A binder at this site has to cover exposed tyrosines and a glycine-rich loop while living beside lysines and an arginine, so it must bury nonpolar surface without stranding charges. The target is a bacterial M23 family metallopeptidase, and the binder is a nanobody. The structures and the effects of every replacement are computed, and none has been tested at the bench.

Target sequence: MIRICFSTKILRHILLLAMGLIFLNNKNIYTKTDESIIKVQEIDRMFEKNPKYIARGFNYPVGKPKGKYYYIAQKFGTINKNYGNLYHLGEDWNGIGGGNTDYGDTVYSIGRGLVVFADDCGKGWGNVIRIIHKIKKKSKYWYVESLYAHLKDIKVKKGEFVKRGEKIGTIGNANGLYYAHLHMEVRFKILMPLVGGYSKVLKGYLSPLKFINANRHTKWKKR

Starting nanobody: QVQLQESGGGLVQAGDSLRLSCAASGRTSRIGAMGWFRQAPGKEREFVAASAKKLYYADSVKGRFTISRNNAKNTVYLQMNSLKPEDTAVYYCVAVVEVDDDDDDDDIQLSYWGQGTQVTVSS

Predicted structure:
């Protein structure tokens, strides 16, 4: 249940200490943690069998579809003094009413994709959903991953395909550790470990807002 | 593409009232909500009040502060009554926009912020 999340915290710890000091122990830590996430080869096969879920456009994860009444409280790449001056790897989406007023608000998938992880990752993370999006651009396919954290409820399962704007969960507060908000990451290197949402290194990550804004090819309208 | 101009700050005594104003200009047709945050010295910026689908207030200001909005002037007001020294801060106006269905601009901002107006409440 939580072994992927434990491994992710250990990977973050190892990455923080891995400037040559702890490699002797990292093999044993990593090998016990990956059974809850769908593997790359399976992802390829699942999209080959389900090409209708290739993404053709993206919308916002909250305030459907226009980001209505939401703002970004902590932007991608912002340095956080409380976490050793590390860069924020995602964006924190808050409802304008402050505090916990957005607790339980619906979270939507930003696009068509495959749910590769949907489980509780423990304190700090809370419930997490990870979705792989396959995108066709200029006759070439590539993958991007969206991650949705601090959720109250998870409404999807690993192995499900989702549509753009499908309800996937609700905003939480990581069991009261934070005021309610959505932490969201977009990763162009898929299936990277969880590293606590902050790092000295931004490689493999994108600004979620900029990614969504740049890739709105199909208008989304809910009737 | 939205500019916000705050006014109405100043120095007052505890128990006094002040009224802050924030006028929006530029591409105002997409503004869905307006509100106020504040930042006291050495503290993080905190929510004060917002006018959106409904009115929101921080617990620390409920009953003392009233937010109102004139949509024709694209202006939001904050009536601050029974001011306390703890209310001393720079007050920032925020405008939260709705994204157009047709807009694919990767530079879209979801919120715009004023430069702030100082409110000082002496004891």
């Amino acid at each position: 249940m939580i072994r992927i999340c434990f491994s992710t915290k250990i990977l973050r710890h190892i990455l923080l200490l891995a400037m040559g000091l702890i490699f002797l122990n990292n093999k044993n830590i990593y090998t016990k943690t990956d059974e809850s996430i769908i593997k790359v080869q399976e992802i390829d096969r699942m999209f080959e069998k389900n090409p209708k879920y290739i993404a053709r456009g993206f919308n916002y994860p909250v305030g459907k579809p226009k980001g209505k009444y939401y703002y970004i409280a902590q932007k991608f790449g912002t340095i956080n003094k409380n976490y050793g001056n590390l860069y924020h790897l995602g964006e924190d989406w808050n409802g304008i009413g402050g505090g916990n007023t957005d607790y339980g608000d619906t979270v939507y998938s930003i696009g068509r994709g495959l749910v590769v992880f949907a489980d509780d990752c423990g304190k700090g993370w809370g419930n997490v959903i990870r979705i792989i999006h396959k995108i066709k651009k200029k006759s070439k396919y590539w993958y991007v991953e969206s991650l949705y954290a601090h959720l109250k409820d998870i409404k999807v399962k690993k192995g499900e395909f989702v549509k753009r704007g499908e309800k996937i969960g609700t905003i939480g507060n990581a069991n009261g550790l934070y005021y309610a908000h959505l932490h969201m990451e977009v990763r162009f290197k898929i299936l990277m470990p969880l590293v606590g949402g902050y790092s000295k290194v931004l490689k493999g990550y994108l600004s979620p807002l900029k990614f969504i804004n740049a890739n709105r090819h199909t208008k989304w309208k809910k009737r | 593409q939205v500019q916000l101009q705050e006014s109405g700050g100043g120095l007052v005594q505890a128990g006094d009232s002040l009224r802050l104003s924030c006028a929006a200009s530029g591409r105002t047709s997409r503004i869905g909500a307006m509100g106020w945050f504040r930042q006291a010295p050495g503290k993080e910026r905190e929510f004060v009040a917002a006018s959106a689908k409904k009115l929101y207030y921080a617990d620390s200001v409920k009953g003392r502060f009233t937010i109102s909005r004139n949509n024709a002037k694209n202006t939001v007001y904050l009536q601050m009554n029974s001011l306390k020294p703890e209310d001393t801060a720079v007050y920032y106006c925020v405008a939260v926009v709705e994204v157009d269905d047709d807009d694919d601009d990767d530079d879209i901002q979801l919120s715009y912020w004023g430069q702030g107006t100082q409110v000082t409440v002496s004891s």

Numbering runs sequentially along each chain rather than by an antibody scheme. At the outset, the nanobody's CDR1 and CDR2 meet target Y69, its framework lies against target Y71 and I96 to G98, and its aspartate-rich CDR3 reaches the target helix around N213. Replacements are always in the binder, and each design is compared with the template, the best sequence so far.

The CDR3 replacements D101->E/D104->Y/I108->L are expected to enhance affinity. E101 gives up the aspartate's contact with target K66, Y104 finds no steady partner, and L108 keeps the backbone hydrogen bond to target N213. The gain may be indirect, since binder V96 now reaches target Y70 and the backbone of binder D100 hydrogen-bonds to target R216. This design becomes the template.

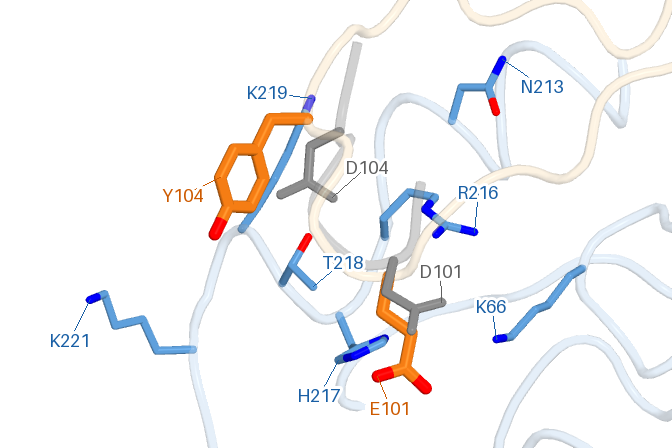
D101->E and D104->Y near target K66, N213, R216 and H217, with old side chains gray, new ones orange and target residues blue. Dashes in these pictures mark polar contacts in a single prediction; the description keeps to bonds found in a majority of the models.

With Y56->W/L110->I, predicted affinity falls. In CDR2, W56 covers target G97 and T101 just as the tyrosine does. In CDR3, I110 adds target Y70 and Y71 to the leucine's partners Y60, I72 and W93, but binder F37 loses target I96 and binder K53 loses target Y69. Wider contact in one place may come at the price of fit elsewhere.

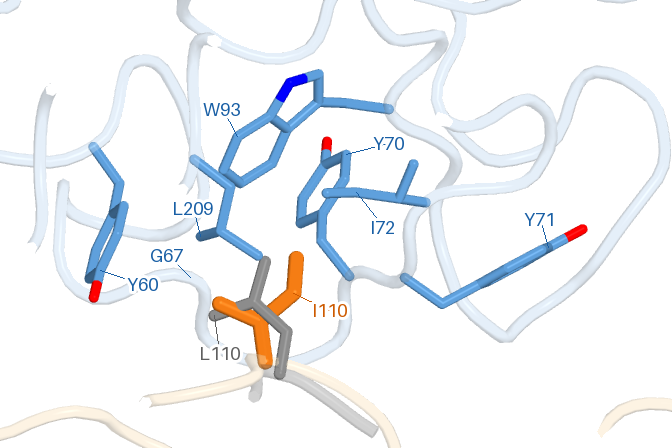
L110->I among target Y60, Y70, Y71, I72, W93 and L209.

G32->A/E98->P/V99->I is expected to reduce affinity. A32 in CDR1 settles against target K68 and Y69, and I99 extends to target R216. P98, however, cannot make the glutamate's salt bridge to target K66, a loss that plausibly outweighs the added packing.

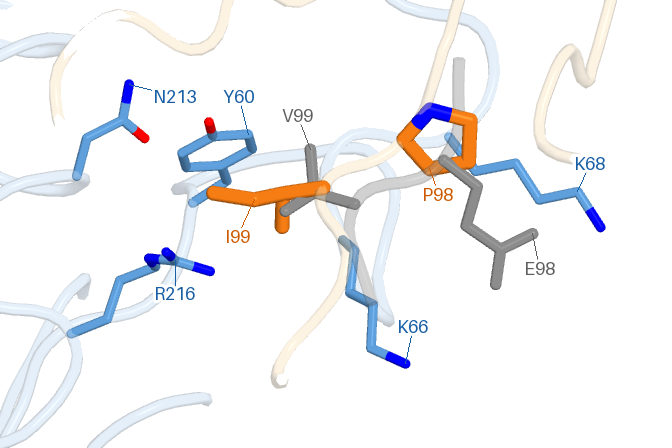
V99->I and E98->P beside target Y60, K66, K68 and R216.

For D106->P/Q109->E in CDR3, the prediction is enhanced affinity. P106 still rests on target A214 and adds a backbone hydrogen bond to target N213, while E109 only grazes target K75 and L209. Proline restricts the backbone and may hold the loop against the helix, though the two effects cannot be separated. Both replacements enter the template.

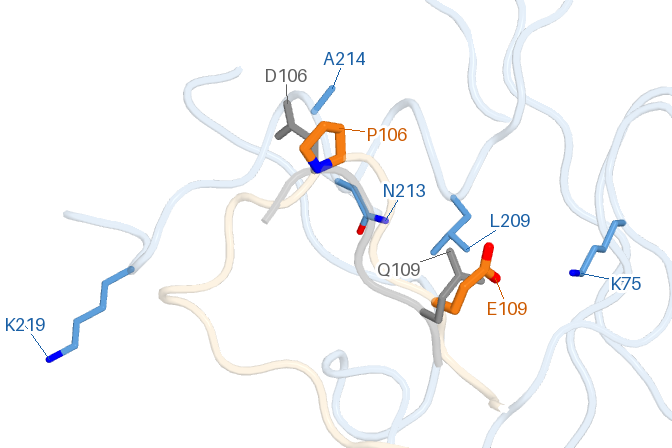
D106->P and Q109->E near target K75, L209, N213 and A214.

A50->M/V99->I/P106->A lowers the expected affinity. M50 in CDR2 meets only target I96, as the alanine does. I99 loses the backbone hydrogen bond to target K66, and A106 the one to target N213. Binder A33 and A52 also leave target Y69, and binder F37 leaves target I96. A new salt bridge from binder E101 to target K66 apparently cannot compensate.

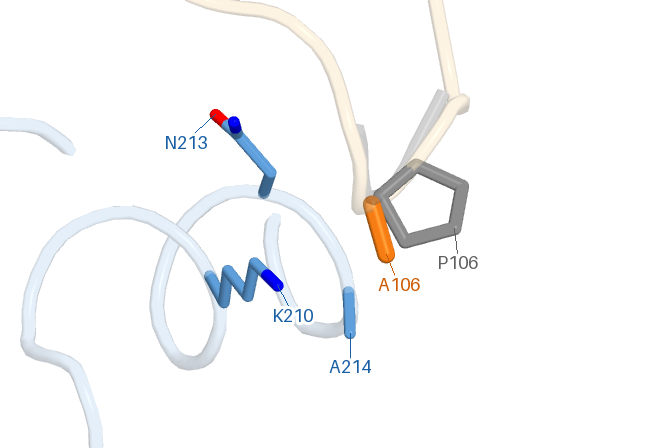
P106->A facing target K210, N213 and A214.

V94->I/Y104->F leaves predicted affinity about the same. I94, at the base of CDR3, reaches target Y71 and I96, and F104 lies against target R216, H217 and W220. Binder F37 meanwhile loses target I96, so gains and losses may cancel. The template stays.

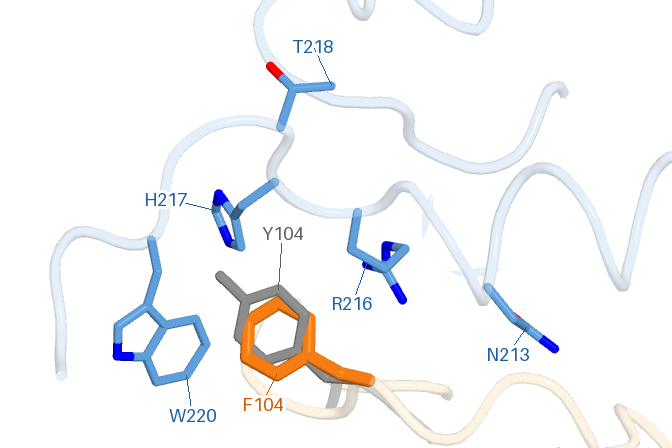
Y104->F beside target R216, H217 and W220.

Reduced affinity is expected from A52->M/P106->Y. Both larger side chains find extra partners, target I96 for M52 in CDR2 and target K210 for Y106. Yet binder F37, K53 and V96 lose target I96, Y69 and Y70 respectively, suggesting that the added bulk disturbs the neighboring packing.

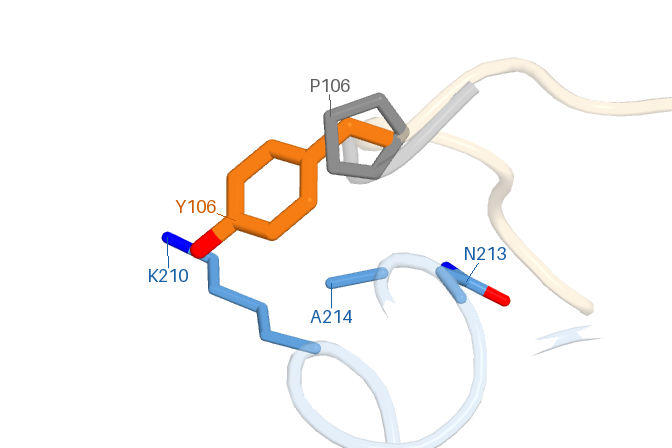
P106->Y next to target K210, N213 and A214.

K53->S/P106->I makes no appreciable difference to expected affinity, and neither is kept. S53 in CDR2 still touches target Y69, and I106 preserves both the contact with target A214 and the backbone hydrogen bond to target N213. Proline therefore seems not to be essential at 106.

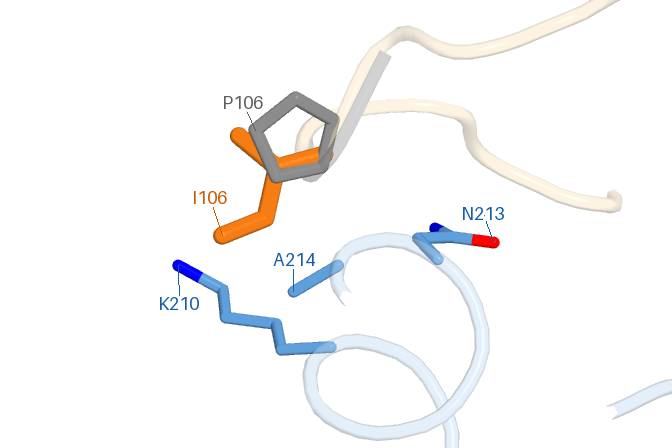
P106->I alongside target K210, N213 and A214.

A33->I/D102->Y is expected to reduce affinity sharply. I33 in CDR1 spreads from target Y69 to I96, and Y102 reaches target H217 and R223, where the aspartate has no steady partner. CDR2 loosens, however: binder A50, K53 and Y56 lose target I96, Y69 and G97 respectively. Isoleucine may be too large for the space beside target Y69.

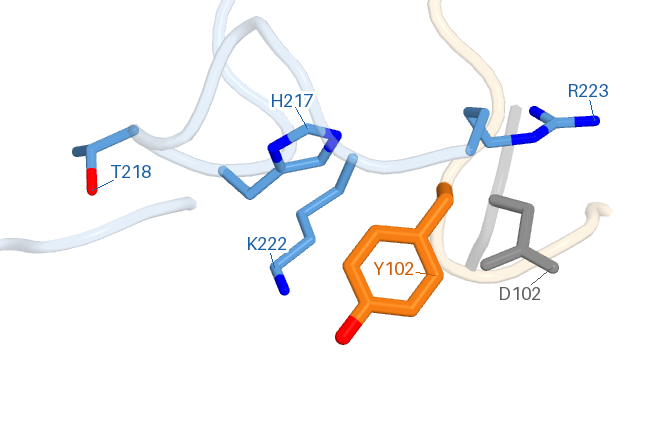
D102->Y near target H217, K222 and R223.

Predicted affinity declines with V96->P/D102->E. P96 keeps target Y69 and I96 but loses Y70, and E102 merely brushes target W220. Binder P106 comes away from target N213 and A214, and binder K53 approaches the like charge of target K64. A proline this early in CDR3 may redirect the rest of the loop.

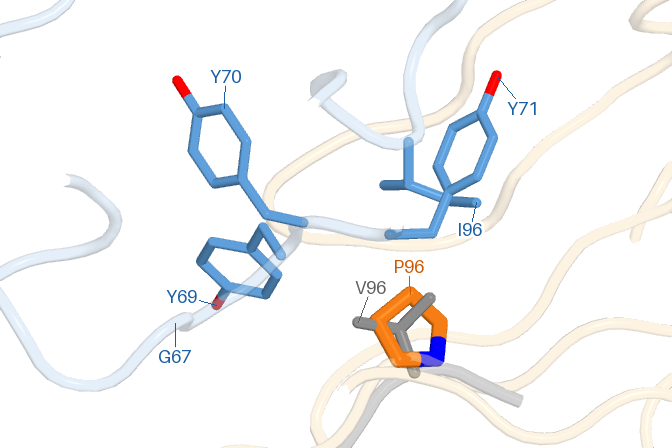
V96->P against target Y69, Y70, Y71 and I96.

G32->S/A33->E/D102->A brings a large drop in expected affinity. S32 hardly meets the target and A102 has no steady contact, but E33 places a carboxylate against target Y69 and I96, where shedding its water is probably costly. Binder F37 loses target I96, and binder A52 loses target Y69. Both larger residues tried at 33 accompany steep losses, although position 102 changes each time too.

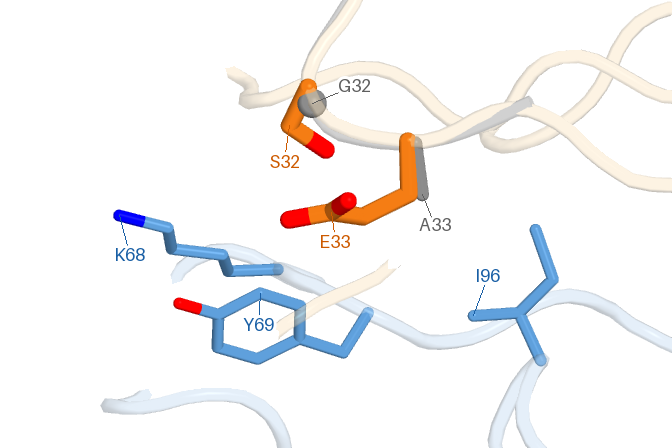
A33->E and G32->S beside target K68, Y69 and I96.

E101->D/Y104->D, which restores two starting residues, is expected to leave affinity essentially unchanged. D101 forms a salt bridge with target K66, D104 stays peripheral, and binder P106 loses its backbone hydrogen bond to target N213. Neither position appears decisive here, and the template retains E101 and Y104.

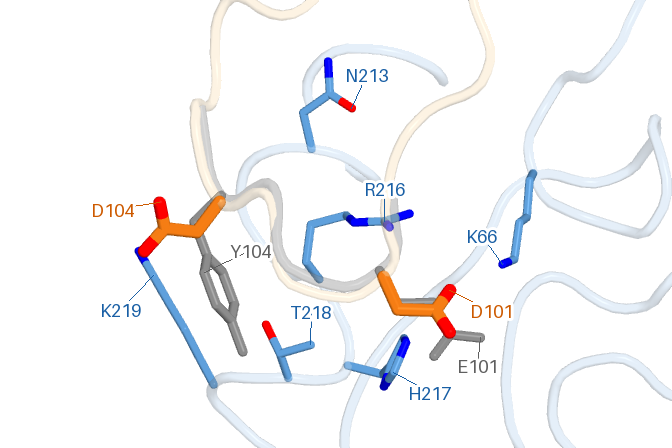
E101->D and Y104->D near target K66, N213, R216 and H217.

The CDR3 pair V97->P/D105->E is expected to reduce affinity. Neither position has much target contact before or after. Nearby, though, binder V96 leaves target Y70, and the backbone hydrogen bonds from binder V99 to target K66 and binder D100 to target R216 disappear. The cost probably lies in loop shape.

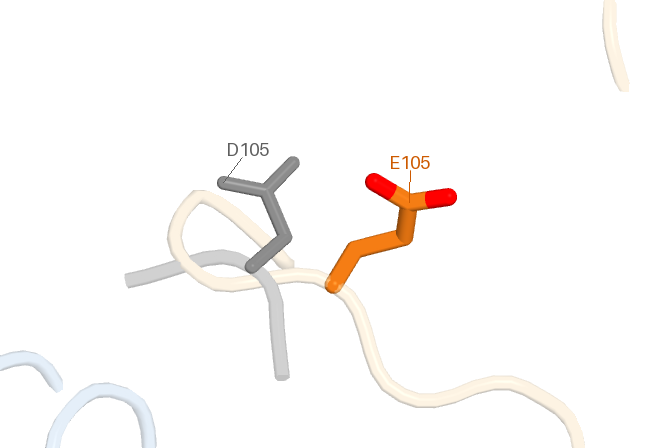
D105->E, with no target residue close enough to be drawn.

K53->D/V99->P raises the predicted affinity. D53 keeps the contact with target Y69 while removing a positive charge from a lysine-rich neighborhood. P99 stays on target Y60 but gives up the backbone hydrogen bond to target K66, and those from binder D100 and P106 also go. In exchange, binder D107 and E109 form salt bridges with target K210 and K75. Better charge pairing may explain the gain, and this design becomes the template.

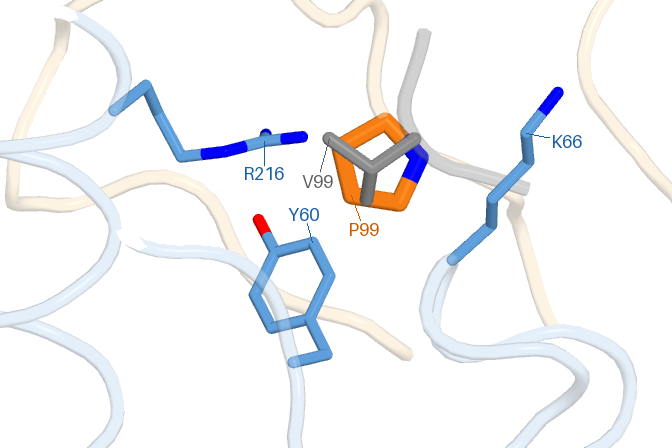
V99->P beside target Y60, K66 and R216.

Expected affinity holds about level with V97->Y/D107->Q, and neither is adopted. Y97 finds no steady partner, and Q107 trades the salt bridge to target K210 for a glancing contact. That bridge may be worth little, as is common for exposed ion pairs.

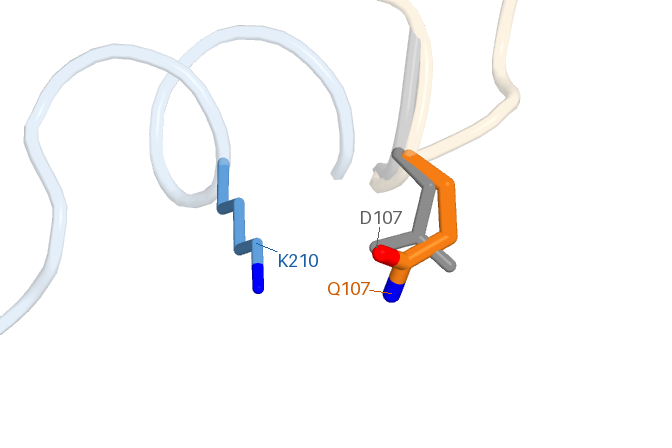
D107->Q opposite target K210.

Y104->V/D105->E/L110->I is expected to reduce affinity. V104 loses the tyrosine's contact with target R216 and H217, and E105 remains marginal near target N213. I110 keeps target I72 and W93 and gains Y60 and Y71, but loses L209. Both designs with I110 fare worse, hinting that leucine's shape suits this pocket better, though the replacement is never tested alone.

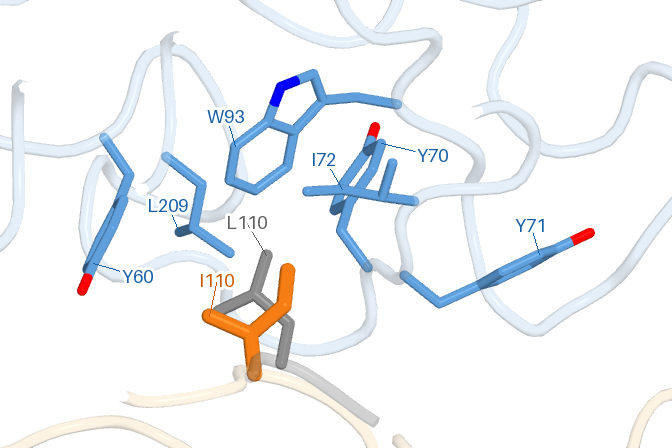
L110->I surrounded by target Y60, Y71, I72, W93 and L209.

The best design overall carries K53->D/V99->P/D101->E/D104->Y/D106->P/I108->L/Q109->E. Its interface is modelled with confidence, and its expected affinity is far higher than that of the starting nanobody.

Final nanobody: QVQLQESGGGLVQAGDSLRLSCAASGRTSRIGAMGWFRQAPGKEREFVAASADKLYYADSVKGRFTISRNNAKNTVYLQMNSLKPEDTAVYYCVAVVEPDEDDYDPDLELSYWGQGTQVTVSS

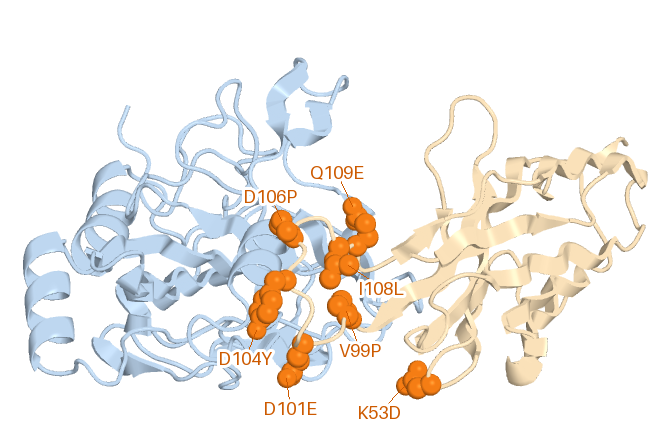
The final complex, with the target pale blue, the binder pale orange and side chains that differ from the start as orange spheres.

The predictions favor a binder that preserves a snug nonpolar core. Target Y69 and I96 are best served by small residues at binder 33, 50 and 52, with valine at 96. Binder F37 and W113 cover target Y71, binder F47 and Y56 lie along the target's glycine-rich loop, and leucine at 110 fills the pocket of target I72, W93 and L209. Around this core, the favored design has proline at 99 against target Y60, proline at 106 against target A214 (isoleucine seems tolerated), and the backbone of binder L108 hydrogen-bonded to target N213. Acidic residues at binder 53, 98 and 109 suit the basic surroundings, while 101, 104 and 107 appear more forgiving.

The predictions argue against bulk or charge at binder 33, methionine at 50 or 52, proline at 96 to 98, and isoleucine at 99 or 110. Because every design combines replacements, these preferences are inferences. Their common thread is that extra contact for one side chain seems to help little when its neighbors lose their hold on target Y69 and I96.